# An antibody Fv against a Sphingobium JAB domain-containing protein

The target, a JAB domain-containing protein from Sphingobium: MVAGMRNPASLQLLVLDDEWRPLHRLHADHDWRRTMDALLRWDSRWLAIEQRRTGGLLPHWADIRLTRVLSKRLRPMEIGLADHVIHSGQGRFSFREAGLL

The starting Fv, with heavy (HC) and light (LC) chains each numbered sequentially: VH: EVQLVQSGAEVKKPGSSVKVSCKASGGIFRNLMISWVRQAPGQGLEWMGVIVPIFDKINYAQKFQGRVTITADESTSTAYMELSSLRSEDTAVYYCARVDLNSSSQRALEYWGQGTLVTVSS VL: NFMLTQPHSVSESPGKTVTISCTRSSGSIHFSTIQWYQQRPGSAPTTVIYDNNKRLSGVPDRFSGSIDSSSNSASLTISGLKTEDEADYYCQSFDYRSKEKVFGGGTKLTVL

All structures and effects on binding described here are computed estimates, presumably reasonable but never measured.

## The CDR3 loops around target R92, R96 and E97

The first candidate carried LC Y96D. This CDR-L3 tyrosine lay against target W20 and R96 and hydrogen-bonded to R96 and E97. Predicted binding was reduced, and the starting design remained the baseline. The aspartate could not be placed reliably, but so small a side chain probably could not replace the ring's packing.

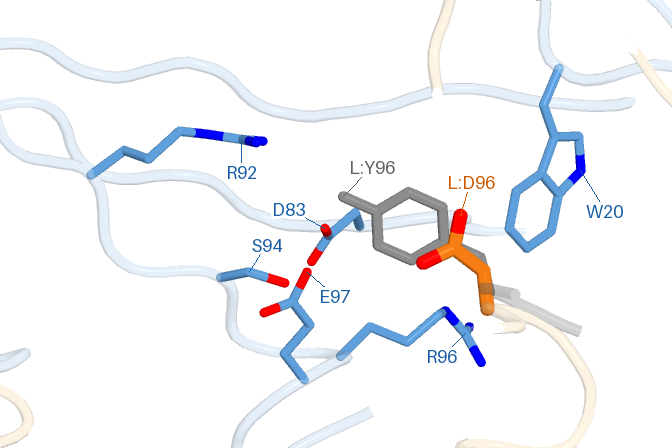
LC Y96D with target W20, D83, R92, S94, R96 and E97, showing the old side chain in gray, the new in orange and the target in blue. Throughout, dashed lines are the polar contacts of just the one model drawn; the discussion ignores those that don't recur across predictions.

HC R107S replaced a CDR-H3 arginine that formed a salt bridge with target E97 while pressing against target R92. Predicted binding was far stronger, and this became the baseline. The serine only grazed both residues, and HC N102 gained a main-chain hydrogen bond to target L57. Relief from crowding and repulsion between the arginines probably outweighed the lost salt bridge.

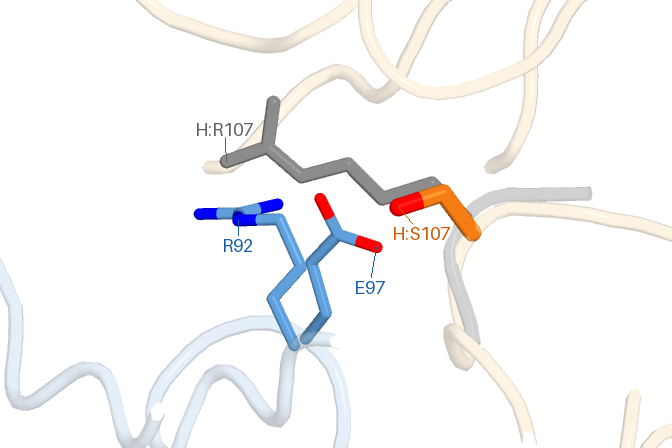
HC R107S beside target R92 and E97.

## CDR-H3 between the target's L57 loop and R92 strand

HC N102M changed an asparagine that touched target G56 and L58 and hydrogen-bonded to the backbone of L57 and L58. The candidate ranked worse. Methionine kept only the L58 contact, suggesting that this loop's backbone needed a polar partner.

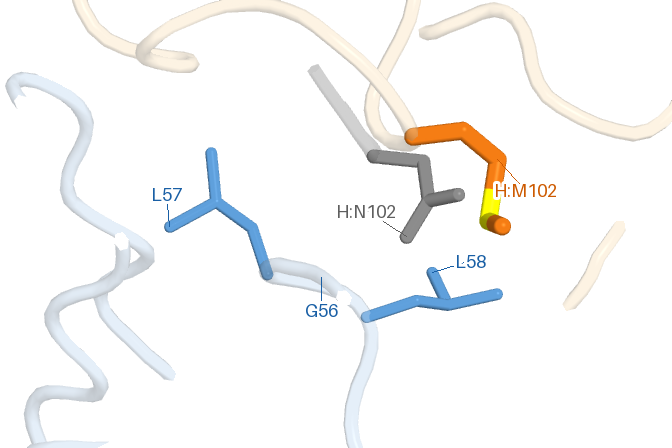
HC N102M at target G56, L57 and L58.

HC N102D/S104G altered the same asparagine and a serine that lightly touched target L57 and R92. Predicted binding improved, and both substitutions were carried forward. Aspartate preserved the asparagine's contacts, while glycine made only faint ones. A carboxylate may accept backbone hydrogen bonds more strongly, and glycine may ease the loop's turn, but their contributions were not separated.

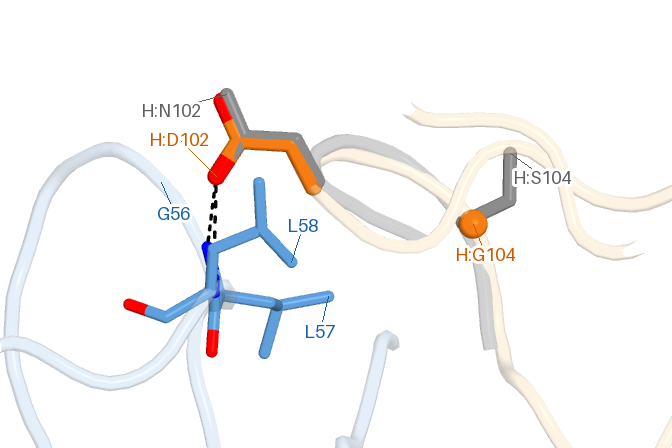
HC N102D/S104G with target G56, L57 and L58.

HC Q106T shortened a residue that rested on target F93, S94, E97 and A98 and bonded to the backbone of R92 and S94. It gave a better predicted binder and joined the baseline. Threonine retained these contacts and added a hydrogen bond to the R92 backbone, as did HC S105, while LC K101 paired with target E97. The compact hydroxyl side chain probably seated the loop more closely along the strand.

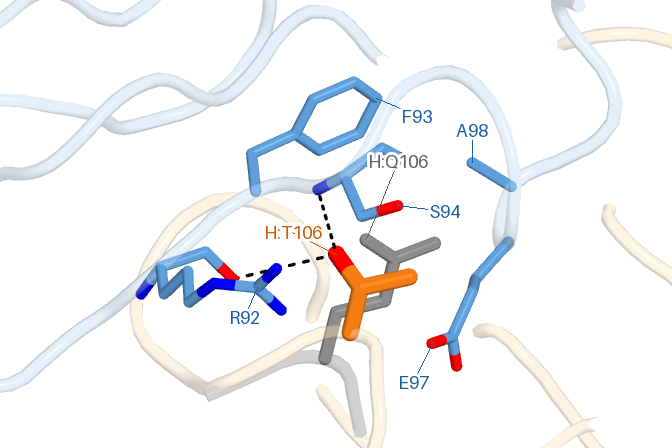
HC Q106T against target R92, F93, S94, E97 and A98.

In HC M33R/G104Y, the CDR-H1 methionine had touched target A98, and the glycine by now shared a main-chain hydrogen bond with target R92. Predicted binding was much weaker. Arginine reached the target E97 backbone, but both original contacts disappeared. Charge at a nonpolar contact, bulk in the loop, or both could have been responsible.

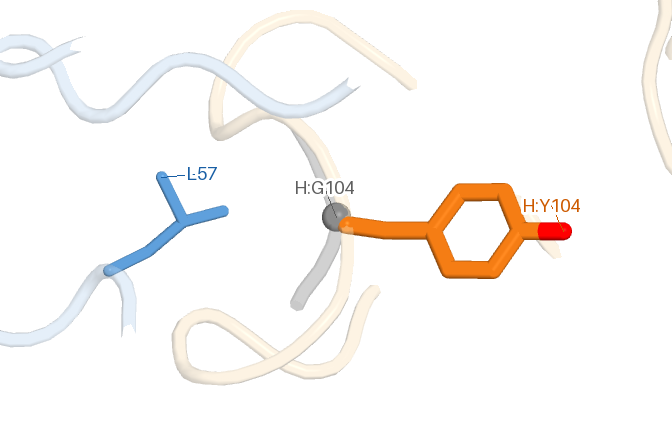
HC G104Y, one substitution of the pair, near target L57.

HC D102G/G104P replaced the aspartate holding target G56 through L58 and the glycine bonded to target R92. This candidate ranked far worse. Neither new residue made more than glancing contact, and HC S105 and T106 each lost a bond to R92. Glycine lacks a side-chain acceptor and proline a backbone NH, so both attachments were plausibly loosened.

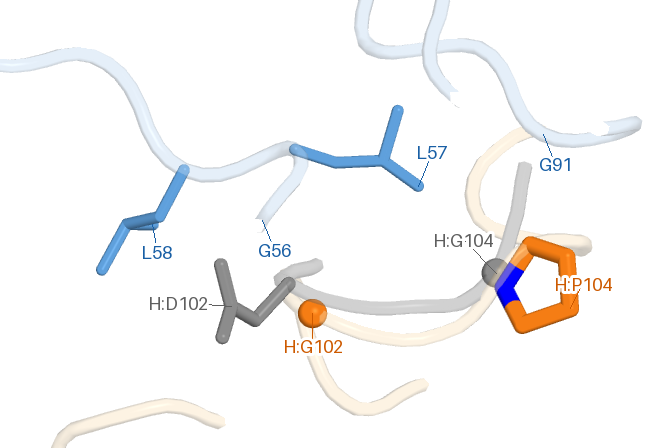
HC D102G/G104P with target G56, L57, L58 and G91.

HC G104Y/LC Y50Q changed that glycine together with a framework tyrosine bonded to the target Q90 backbone. The pair was expected to reduce affinity. Both positions lost their hydrogen bonds and only skimmed the target, so either loss may have mattered.

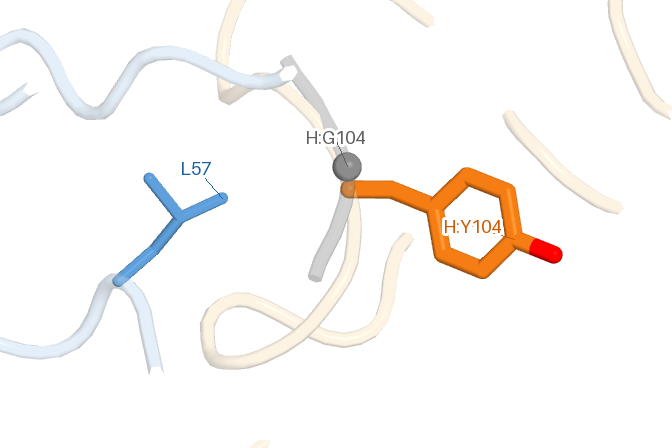
The HC G104Y substitution of this pair, beside target L57.

## The patches at target W20 and F93, and the adjoining strand

LC F31M exchanged a CDR-L1 ring lying against target E19 and W20. Predicted binding was essentially unchanged, and the baseline was kept. Methionine covered the same residues, although LC S28 lost its bond to E19. An aromatic ring appeared dispensable here.

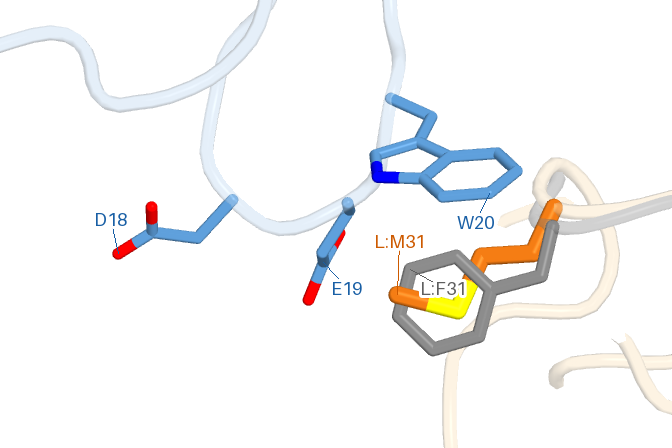
LC F31M near target D18, E19 and W20.

HC I54L/L101Y involved a CDR-H2 contact with target L58 and a CDR-H3 contact with target F93, respectively. The result was a much poorer predicted binder. The new leucine still met L58, and tyrosine touched both residues, but HC G104 and T106 each lost a bond to target R92. The ring may have displaced CDR-H3, though the pair did not isolate its effect.

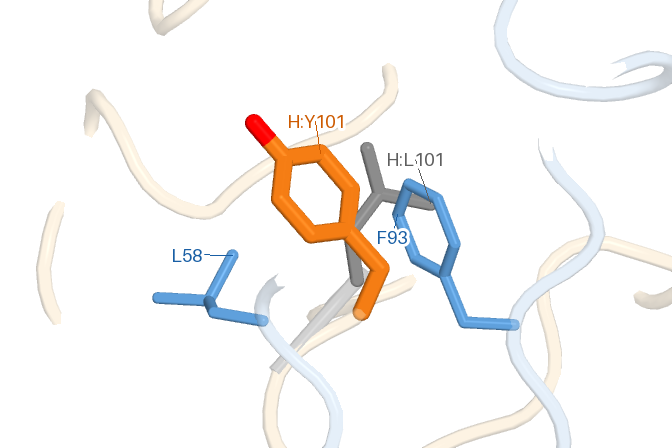
HC L101Y, from this pair, with target L58 and F93.

HC G104R/T106V replaced two residues bonded to the target strand, glycine at R92 and threonine at R92 and S94. Predicted binding was weaker. Valine kept threonine's packing and main-chain bond but lacked its hydroxyl bonds, and arginine lost the glycine's bond. Either deficit could explain the result.

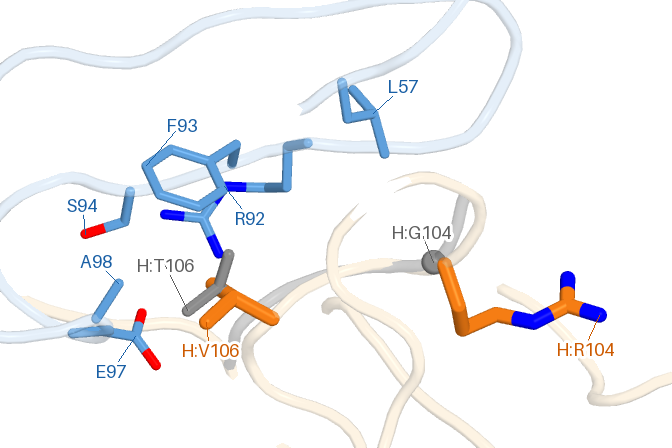
HC G104R/T106V with target L57, R92, F93, S94, E97 and A98.

LC F31Y added a hydroxyl to the ring on target E19 and W20. It ranked about level with the baseline and was not adopted. Tyrosine kept the packing and bonded to the target D18 backbone, perhaps merely replacing a bond to water.

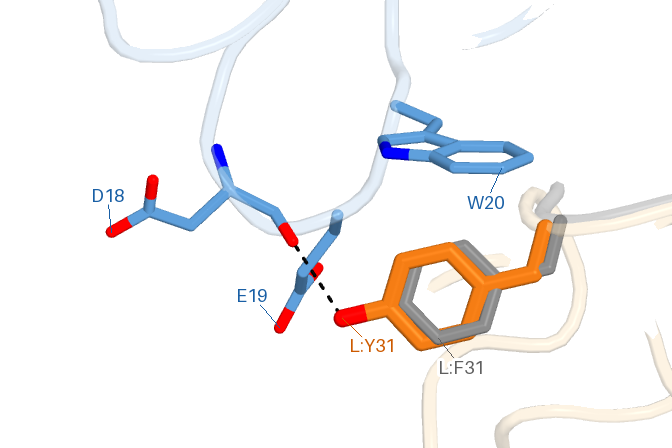
LC F31Y beside target D18, E19 and W20.

## The heavy-chain loops across target L58 and R92

HC G104L changed only the glycine bonded to target R92. Predicted binding was reduced. Leucine made little contact and lost that bond, while HC T106 lost contacts with target R92, S94 and A98. A side chain here seemed to disturb the loop's fit.

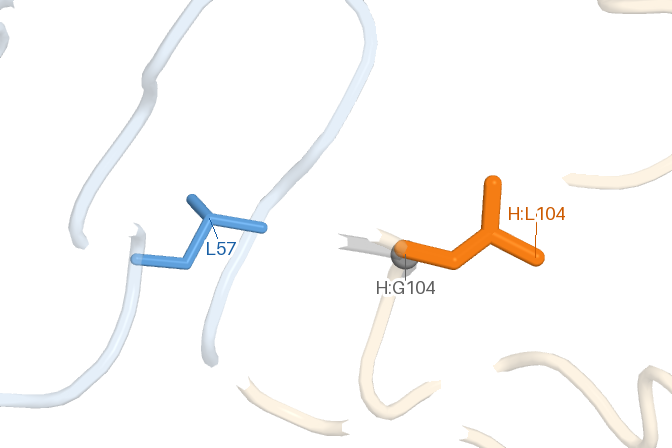
HC G104L near target L57.

HC N31I/S107Y replaced a CDR-H1 asparagine that brushed target L58 and the serine that now hydrogen-bonded to target R92 and E97. A large drop in affinity was predicted. Isoleucine settled against L58, and tyrosine contacted target R92, S94 and E97 and bonded to D83, yet HC S105 and T106 lost bonds to the R92 backbone. Crowding at HC 107 would agree with the earlier arginine result, although the isoleucine may have contributed.

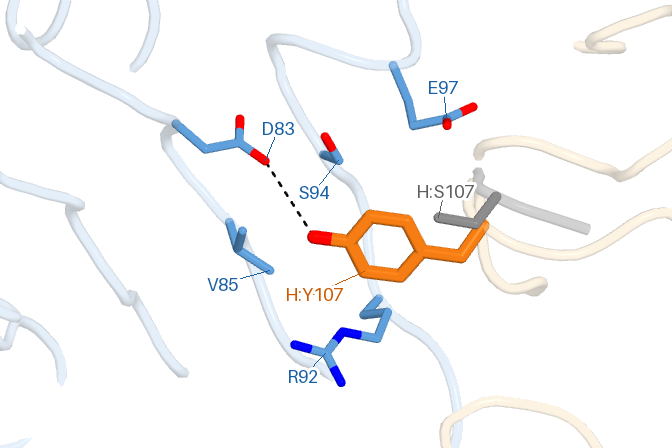
HC S107Y, from this pair, among target D83, V85, R92, S94 and E97.

HC G104K put lysine in place of the glycine paired with target R92. The candidate was a poorer predicted binder. The main-chain bond vanished, and HC T106 again lost contacts. Since neutral leucine behaved similarly, bulk or backbone geometry was a likelier cause than charge.

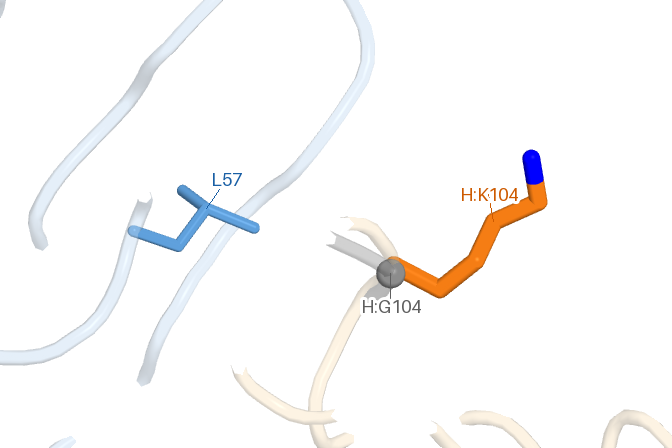
HC G104K beside target L57.

HC D102Y/G104T altered both the aspartate on target G56 through L58 and the glycine on target R92. It ranked worse than the baseline. Tyrosine retained only the L58 packing, and threonine scarcely met the target. The missing hydrogen bonds at either position probably accounted for the decline.

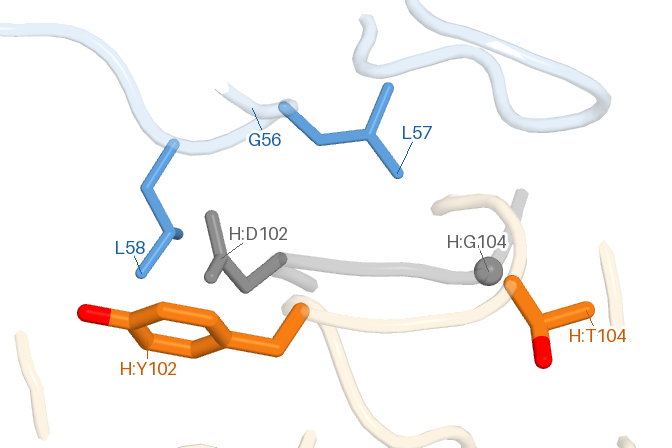
HC D102Y/G104T with target G56, L57 and L58.

HC I54T made the CDR-H2 residue touching target L58 smaller and more polar. Predicted binding stayed about the same, and isoleucine was retained. Threonine found no lasting contact, but HC F55 now reached L58 and may have compensated.

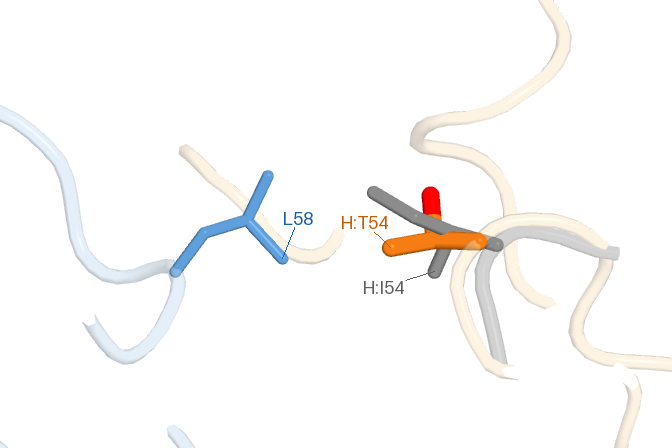
HC I54T near target L58.

HC L101F enlarged the leucine resting on target F93. Predicted binding was greatly reduced. Phenylalanine touched both target L58 and F93, but HC D102 lost its packing and HC G104 its bond to target R92. As with tyrosine, the ring apparently gained contact by pushing its neighbours out of place.

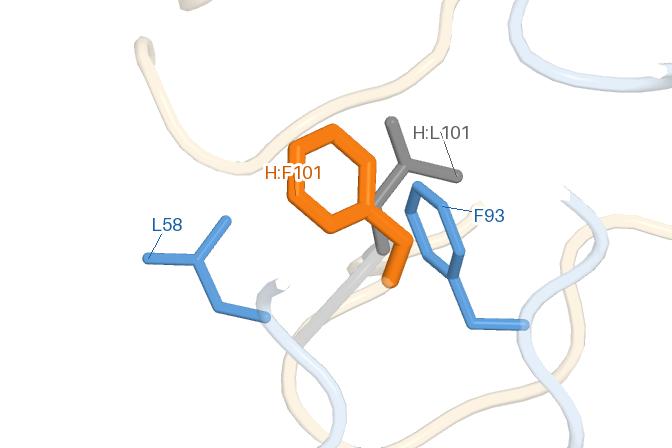
HC L101F with target L58 and F93.

## The interface as a whole

The best candidate carried HC N102D/S104G/Q106T/R107S with an unchanged LC. It ranked far better than the starting design, and its interface was modelled with confidence.

Its sequence: VH: EVQLVQSGAEVKKPGSSVKVSCKASGGIFRNLMISWVRQAPGQGLEWMGVIVPIFDKINYAQKFQGRVTITADESTSTAYMELSSLRSEDTAVYYCARVDLDSGSTSALEYWGQGTLVTVSS VL: NFMLTQPHSVSESPGKTVTISCTRSSGSIHFSTIQWYQQRPGSAPTTVIYDNNKRLSGVPDRFSGSIDSSSNSASLTISGLKTEDEADYYCQSFDYRSKEKVFGGGTKLTVL

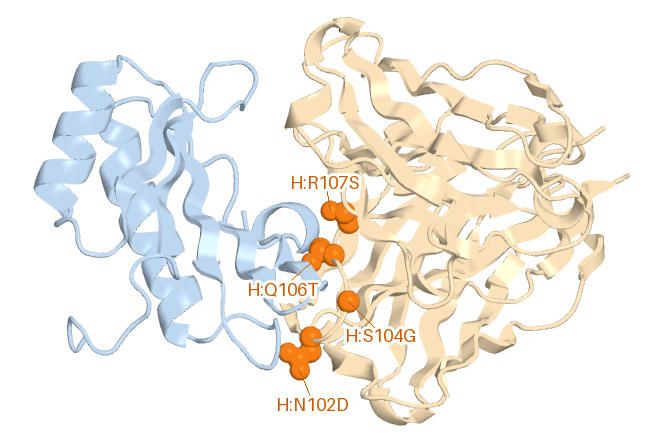
The final complex, with the target in pale blue, the Fv in pale orange and the substituted side chains as orange spheres.

The predictions favored a compact CDR-H3 hydrogen-bonded to the target's backbone. This meant a short acceptor such as aspartate at HC 102 for the L57 loop, and glycine at HC 104 and threonine at HC 106 for the R92 strand. A small, neutral, polar residue suited HC 107, beside target R92 and E97.

Around this core, the favored design placed HC L101 on target F93, HC F55 across target P59, F93, A98 and L100, and LC Y96 against target W20 and R96. LC D51 and K101 supplied charge partners for target R92 and E97, although these, like HC F55, were never varied. LC 31 and HC 54 tolerated the single substitutions tried.

The predictions argued against aromatic rings at HC 101, losing the polar bonds at HC 102, larger residues at HC 104, arginine and perhaps other bulk at HC 107, and aspartate at LC 96. Extra packing was generally a poor trade when it cost CDR-H3 its hydrogen bonds to the target's backbone.